The starting design is a nanobody that sits against strands and neighboring helices of small ribosomal subunit protein bS16, from Candidatus Bipolaricaulota. Every structure and binding effect described here is computed; none has been measured.

Target sequence: MAVKIRLKRMGKKRQPSYRIVVVEAASKRDGKTIDEIGHFNPLAEPEEIQLDIEAALEWLRRGAQPTPAARRLLSRMGVMKAFHEERFGRGAPEATAETPQAEEPGEEG

Starting nanobody: QLQLVESGGGLVQAGGSMRLSCAASRNIIDYSLGWHRQAPGKQRELVAKITEYGAWYADSVKGRFTISRDNTKNTVYLQMNSLKVEDTAVYYCAARDHRTYRTYWGQGTQVTVSS

A model of the two together, with the target as the first chain:
């Protein structure tokens, strides 16, 4: 079954926040949410990205396709690099999409 | 701090059934719950998940496994039917707090399916 990882807009007008969700994309109704794996608040200082990194990796292993916006957040959190490394091994060439982020997910859990 | 304890694993014959339980140390109503498994030499994989949006199953277990929860007992279950040798693994209960997106794990219970 095909699934996507995408951002779902939440919050008030002029105060957007987003949930990072996994949705089923097999039907013409593209709204059945399977899982909610994170949260992105662009108005927080610093910007707040909360993501269950292990869950994101597992959905990617199952073929989940991130939308461009979700992919950027996954990349910022190191998920896309980790996924590439487990498929192709450490040191394999990969497109570098972003500069390294100082707030990377070394944080506790 | 949420603690999870799995039980119900053991040895079972192929074609058989087994029910795993996972007891939580506190109320689980605000958590998404799942079962993962790890076979020797493989990465841990999601098997089933139950969220506010319903239940989801990996294709390899769909139709054979059923996840359920009892919020009054703070327990999540995995009913496993028509077991196959390839279902042999350590099964882990996982709970994700929807407020922080932090995931808590149990220590696992061994399931061994003999042919």
């Amino acid at each position: 079954m095909a699934v996507k990882i995408r951002l779902k807009r939440m919050g008030k007008k002029r105060q957007p926040s987003y949930r990072i969700v996994v949705v089923e994309a097999a039907s013409k109704r593209d709204g059945k949410t399977i899982d909610e794996i994170g949260h992105f608040n662009p108005l927080a200082e610093p910007e707040e990205i909360q993501l269950d990194i292990e869950a994101a990796l597992e959905w990617l292993r199952r073929g989940a396709q991130p939308t461009p916006a979700a992919r950027r957040l996954l990349s910022r959190m190191g998920v896309m690099k980790a996924f590439h490394e487990e498929r192709f091994g450490r040191g394999a060439p990969e497109a570098t999409a972003e500069t390294p982020q100082a707030e990377e997910p070394g944080e506790e859990g | 701090q949420l603690q999870l304890v799995e039980s119900g694993g053991g040895l079972v014959q192929a074609g058989g059934s087994m029910r795993l339980s996972c007891a939580a140390s506190r109320n689980i109503i605000d958590y998404s719950l799942g079962w993962h498994r790890q076979a020797p030499g493989k990465q841990r994989e999601l098997v089933a998940k139950i969220t506010e949006y319903g239940a989801w199953y990996a294709d390899s277990v769909k139709g054979r496994f059923t996840i359920s929860r009892d919020n009054t007992k703070n327990t999540v279950y995995l009913q496993m039917n028509s077991l196959k040798v390839e279902d042999t693994a350590v099964y882990y209960c996982a709970a994700r707090d929807h407020r922080t997106y932090r995931t808590y794990w149990g220590q696992g219970t061994q399931v061994t399916v003999s042919s």

Residues are numbered sequentially along each chain, not by an antibody scheme.

The site is rich in acidic residues. From the binder's CDR2, K49 forms a salt bridge with target D35, Y53 hydrogen-bonds to target E36, and W56 rests on target I34, W59 and R62. Binder E52 also lies near target E36. From CDR3, R96 pairs with target D35 and D52, Y101 lies along the target strand from E36 to H39, and T103 hydrogen-bonds to target D52. Binder framework residues H36, Q43, E45 and L46 meet the target helix carrying E58, W59, R61 and R62.

Each step is compared with the working design, the best sequence up to that point.

## Step 1: T51V/T100L

T51V/T100L is expected to reduce affinity. Both threonines make only glancing contact, T51 with target I34 and D35 and T100 with target Q50. With hydrophobic replacements, the nanobody has no reliable pose. Small polar groups may suit these spots better, but the two effects cannot be separated.

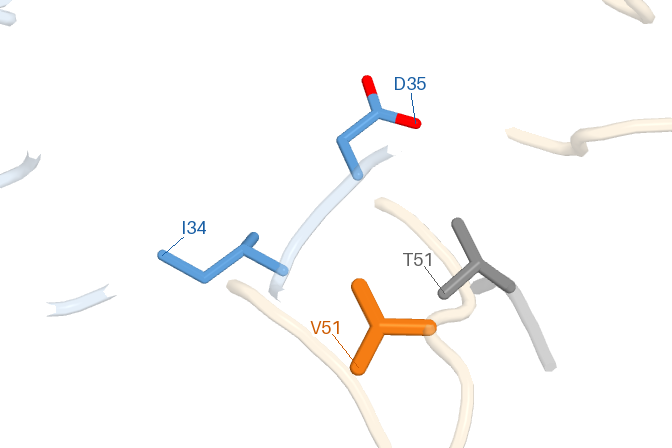
T51V laid onto the earlier pose, with the old side chain in gray, the new one in orange, and target I34 and D35 in blue. Dashes in these pictures mark polar contacts in a single prediction; the text follows the consensus of the predictions, so the two can differ.

## Step 2: R96T/R102Q

R96T/R102Q gives a poorer predicted binder. Besides its salt bridges, binder R96 hydrogen-bonds to the backbone of target E36 and touches target I37, while binder R102 has no consistent partner. The variant's placement is uncertain. Losing arginine's reach at position 96 is a plausible cause, though the pair does not isolate it.

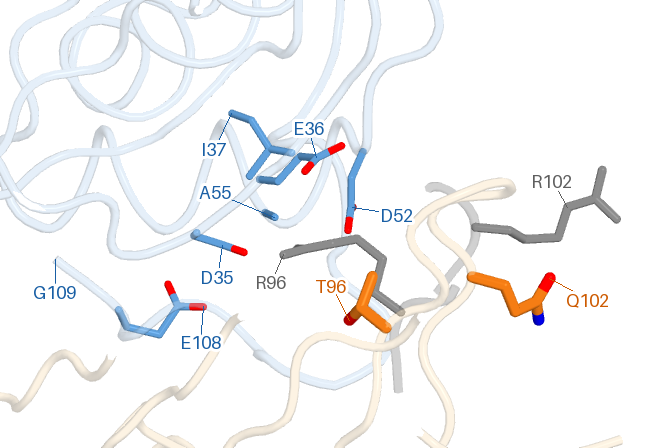
R96T/R102Q with target D35, E36, I37, D52, A55, E108 and G109.

## Step 3: Y101V

Y101V is strongly disfavored by the calculation. The tyrosine covers target E36 through H39 and hydrogen-bonds to E36, whereas the valine variant cannot be placed with confidence. A short, branched side chain probably cannot replace a broad ring lying along a strand.

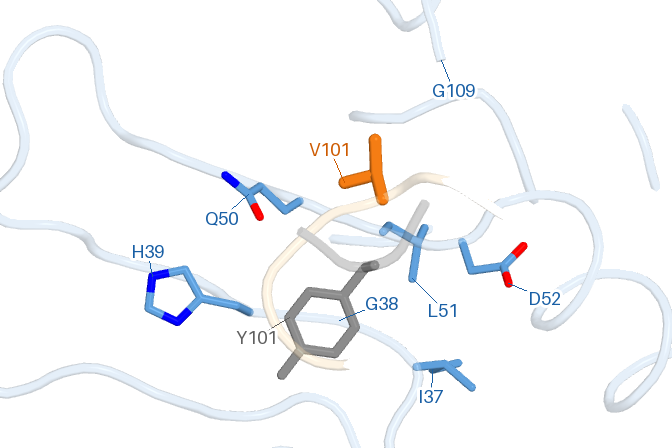
Y101V overlaid on the earlier pose, near target I37 to H39 and Q50 to D52.

## Step 4: R102K

R102K leaves predicted affinity about the same and is not kept. Neither side chain holds a steady contact with the target, and the swap preserves the positive charge.

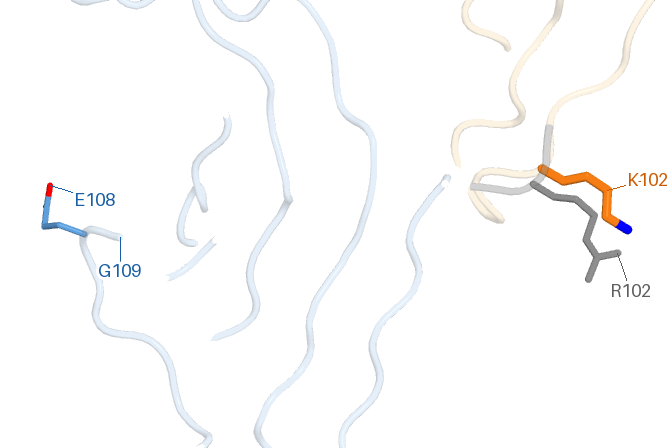
R102K with target E108 and G109.

## Step 5: R96M

R96M is expected to reduce affinity sharply. Methionine keeps much of arginine's length but cannot reproduce its polar bonds to target D35, E36 and D52, and no convincing pose emerges. This acidic patch seems poorly served by a purely nonpolar chain.

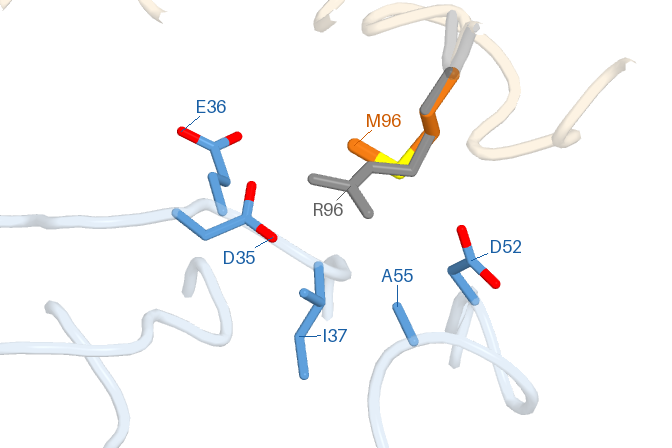
R96M overlaid on the earlier pose, among target D35, E36, I37, D52 and A55.

## Step 6: H98N

H98N makes a better predicted binder and enters the working design. Neither histidine nor asparagine contacts the target consistently from this CDR3 position, so the contacts do not explain the gain.

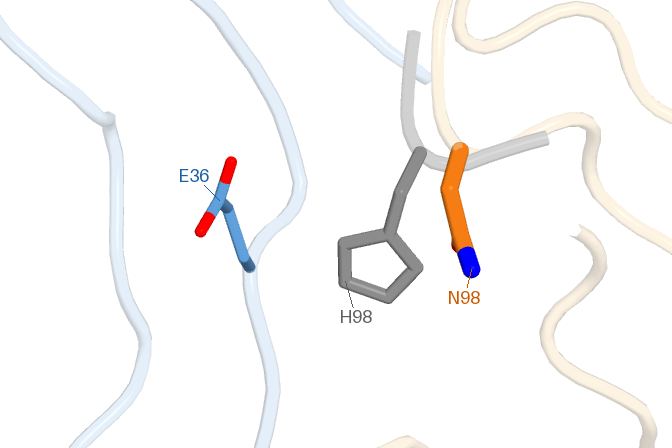
H98N with target E36.

## Step 7: Y53N

Y53N is disfavored by the calculation. In the working design, this CDR2 tyrosine lies against target T33, I34 and D35 and hydrogen-bonds to target E36. Asparagine retains only the T33 contact, suggesting that it is too short to span this stretch of strand.

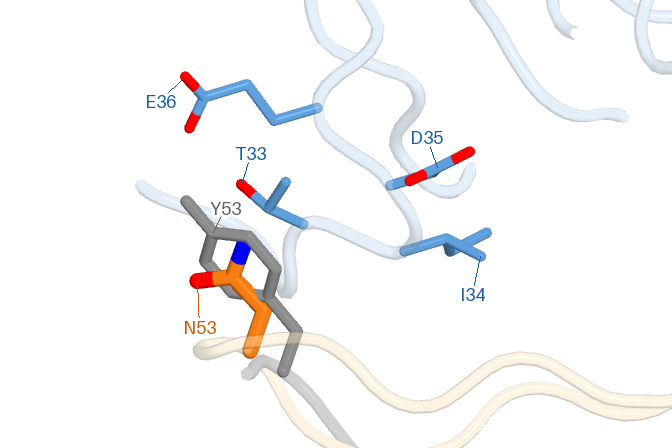
Y53N beside target T33, I34, D35 and E36.

## Step 8: E52I/R96T

With E52I/R96T, predicted affinity is essentially unchanged, and the pair is set aside. Isoleucine removes a negative charge near target E36 but finds no steady partner. Threonine gives up arginine's polar bonds and only grazes target D52. Relief from charge repulsion may offset the lost bonds, although neither mutation is tested alone here.

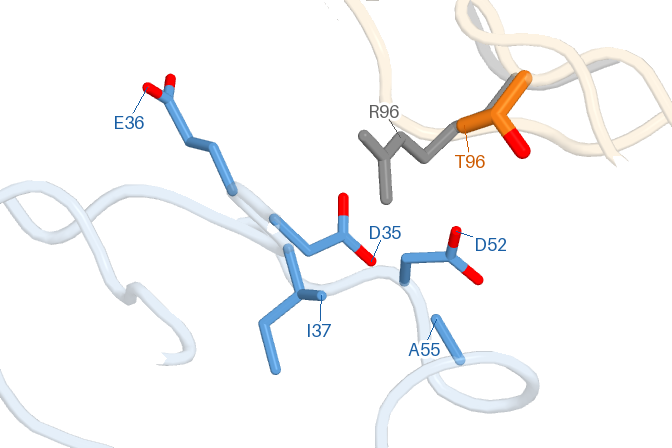
R96T among target D35, E36, I37, D52 and A55.

## Step 9: T103L

T103L yields a much poorer predicted binder. The threonine hydrogen-bonds to target D52, which a leucine side chain cannot do, and the variant has no dependable pose. Putting a larger, greasy group beside a carboxylate probably adds to the cost.

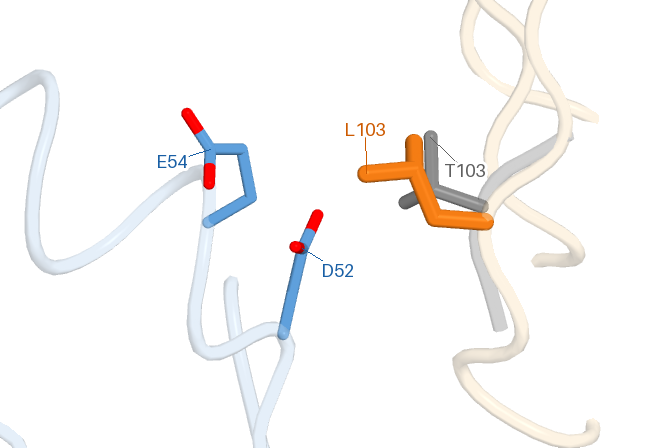
T103L overlaid on the earlier pose, beside target D52 and E54.

## Step 10: E52K/W56L

E52K/W56L is expected to enhance affinity, and both mutations join H98N in the working design. Lysine turns the like-charge encounter with target E36 into a salt bridge. Leucine keeps tryptophan's contacts with target I34 and W59 but not R62, and binder K49 stops packing against target D35. The charge reversal is an appealing explanation, but the gain belongs to the pair.

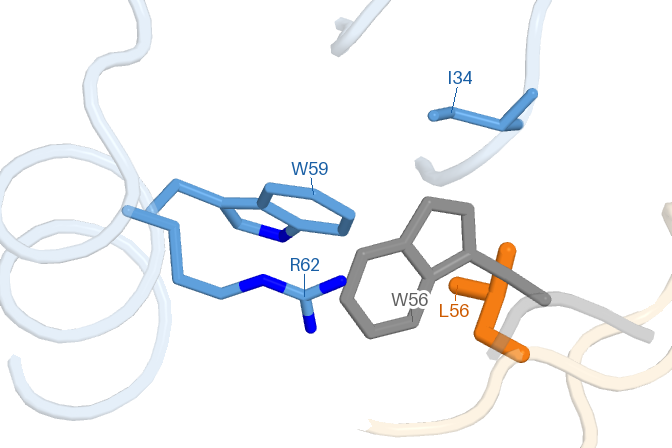
W56L with target I34, W59 and R62.

## Step 11: T100G

T100G is expected to reduce affinity greatly. Threonine and glycine both just brush target Q50, so the contacts leave the loss unexplained. One possibility is that glycine loosens CDR3 right beside binder Y101.

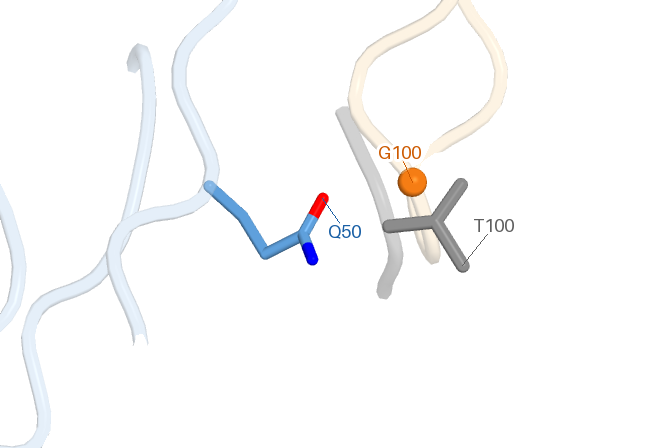
T100G near target Q50.

## Step 12: R96W

R96W produces a poorer predicted binder. Tryptophan trades arginine's polar bonds for packing against target G38 and Q50, and the nanobody shifts. Binder H36, L46 and K49 gain contacts with target E54, A55 and D35, respectively. However, binder K52 loses its salt bridge, and binder Y101 no longer packs against target E36 and I37. Accommodating the bulky ring appears to cost more than the new packing returns.

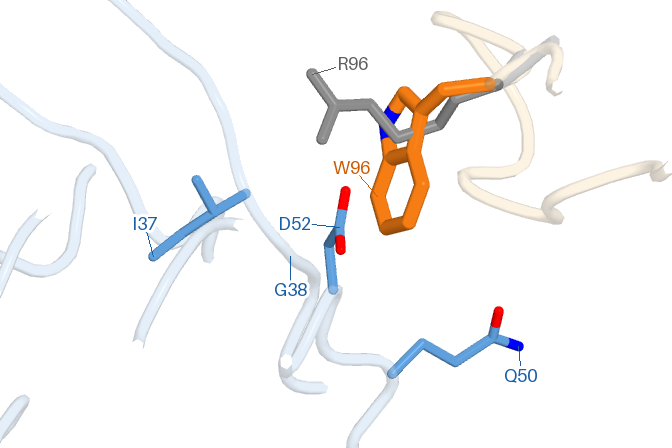
R96W with the old binder laid onto the new pose, near target I37, G38, Q50 and D52.

## Step 13: T100E

T100E is heavily disfavored by the calculation. The faint contact with target Q50 persists and offers no explanation. Added negative charge may be unwelcome near an acidic surface, but neutral glycine also fares badly, so threonine may be supporting the loop's shape.

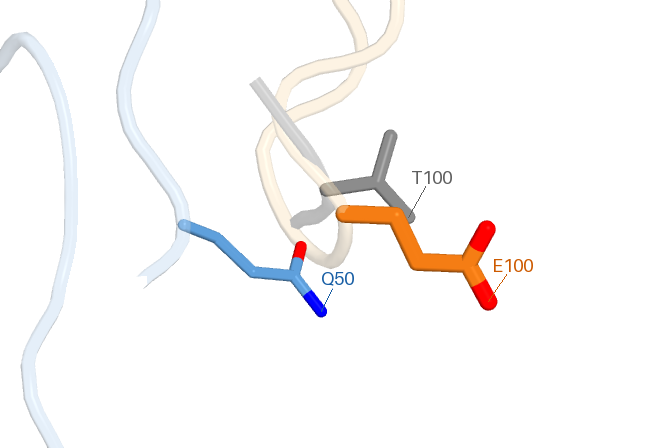
T100E near target Q50.

## Step 14: R99S

R99S makes little difference to predicted affinity, so the arginine stays. Both residues only skim target Q50. Unlike its neighbor at 100, this CDR3 position tolerates a substantial change in chemistry.

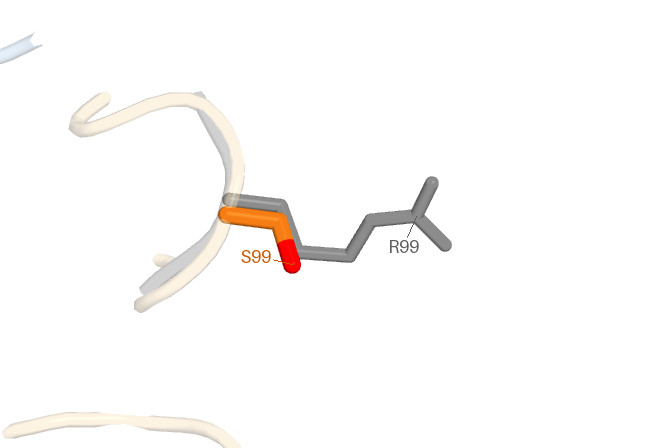
R99S, with no target residue close enough to draw.

## Step 15: Y53V/T100R

Y53V/T100R is a far poorer predicted binder. It removes the ring that spans target T33 to E36, along with the threonine near target Q50, and its position on the target is unresolved. Single substitutions at each site have already been costly, so either or both could be responsible.

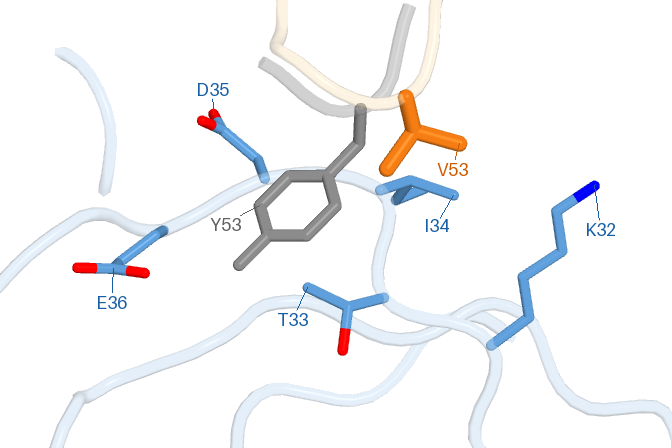
Y53V overlaid on the earlier pose, along target K32 to E36.

## Step 16: Y101Q

Y101Q is expected to reduce affinity by a wide margin. The tyrosine now touches two target segments, E36 to H39 and Q50 to D52, hydrogen-bonding to E36 and the backbone of G38. Glutamine gives no trustworthy pose despite its polar tip. Together with the valine result, this points to a need for a large aromatic surface.

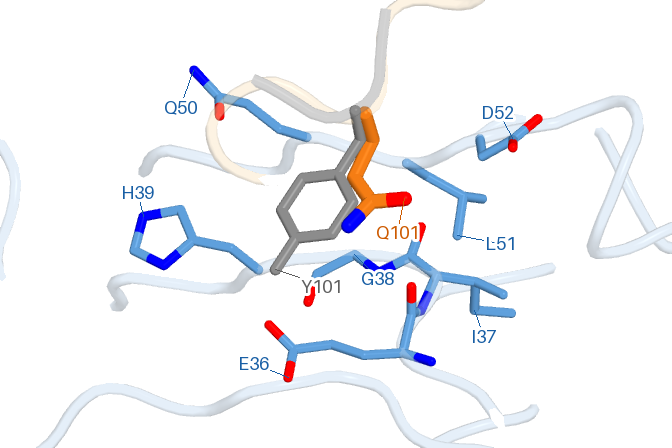
Y101Q overlaid on the earlier pose, with target E36 to H39 and Q50 to D52.

## Step 17: R96H

R96H is favored by the calculation and is kept. Histidine gives up the salt bridges and the bond to the target backbone, but hydrogen-bonds to target D52 and rests against target A55. Binder H36, L46 and T51 gain packing against target E58, R62 and D35, respectively, while binder Y101 lets go of target E36.

A compact side chain that still bonds to D52 may let the surrounding interface settle closer. That reading fits the other substitutions here, since threonine, methionine and tryptophan show no such bond.

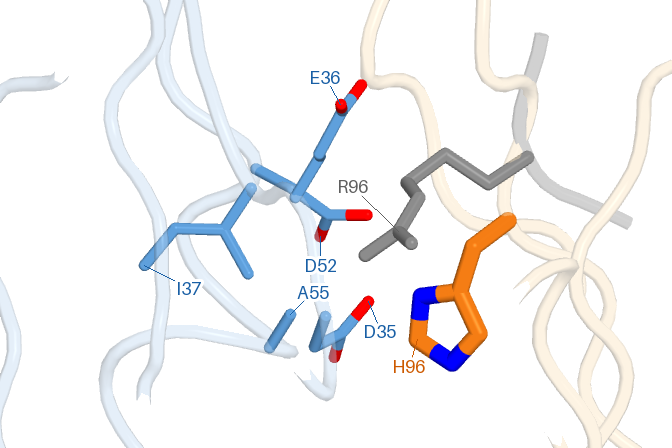
R96H among target D35, E36, I37, D52 and A55.

## The final design

The highest-ranked variant carries E52K/W56L/R96H/H98N. It is a far better predicted binder than the start, and its interface is modelled with moderate confidence.

Final nanobody: QLQLVESGGGLVQAGGSMRLSCAASRNIIDYSLGWHRQAPGKQRELVAKITKYGALYADSVKGRFTISRDNTKNTVYLQMNSLKVEDTAVYYCAAHDNRTYRTYWGQGTQVTVSS

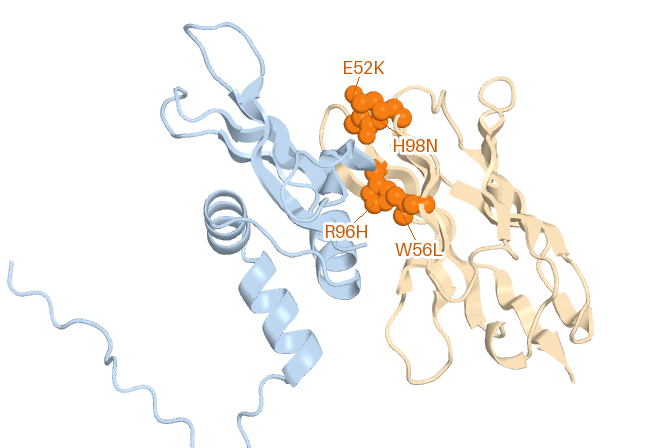
The final complex, with the target in pale blue, the binder in pale orange, and side chains that differ from the start as orange spheres.

## What this target wants

The predictions favor tyrosines at binder positions 53 and 101 to cover the target's strands, together with polar partners for its acidic residues. Binder K49 and K52 pair with target D35 and E36, although K52 also sits near the like-charged target R19. Binder H96 and T103 both hydrogen-bond to target D52, and at position 96, fit appears to count for more than salt bridges.

Against the target helix, binder L56 meets W59, while framework H36, L46 and W105 rest on the target face formed by E54, E58 and R62. These framework positions are untested, and L56 is supported only in combination with K52. The calculation also prefers asparagine at binder position 98 and threonine at 100, for reasons the contacts do not reveal, while positions 99 and 102 tolerate serine and lysine, respectively.

The predictions argue against shrinking either tyrosine, placing nonpolar or oversized side chains beside target D52, and replacing binder T100. More tentatively, they discourage a negative charge facing target E36.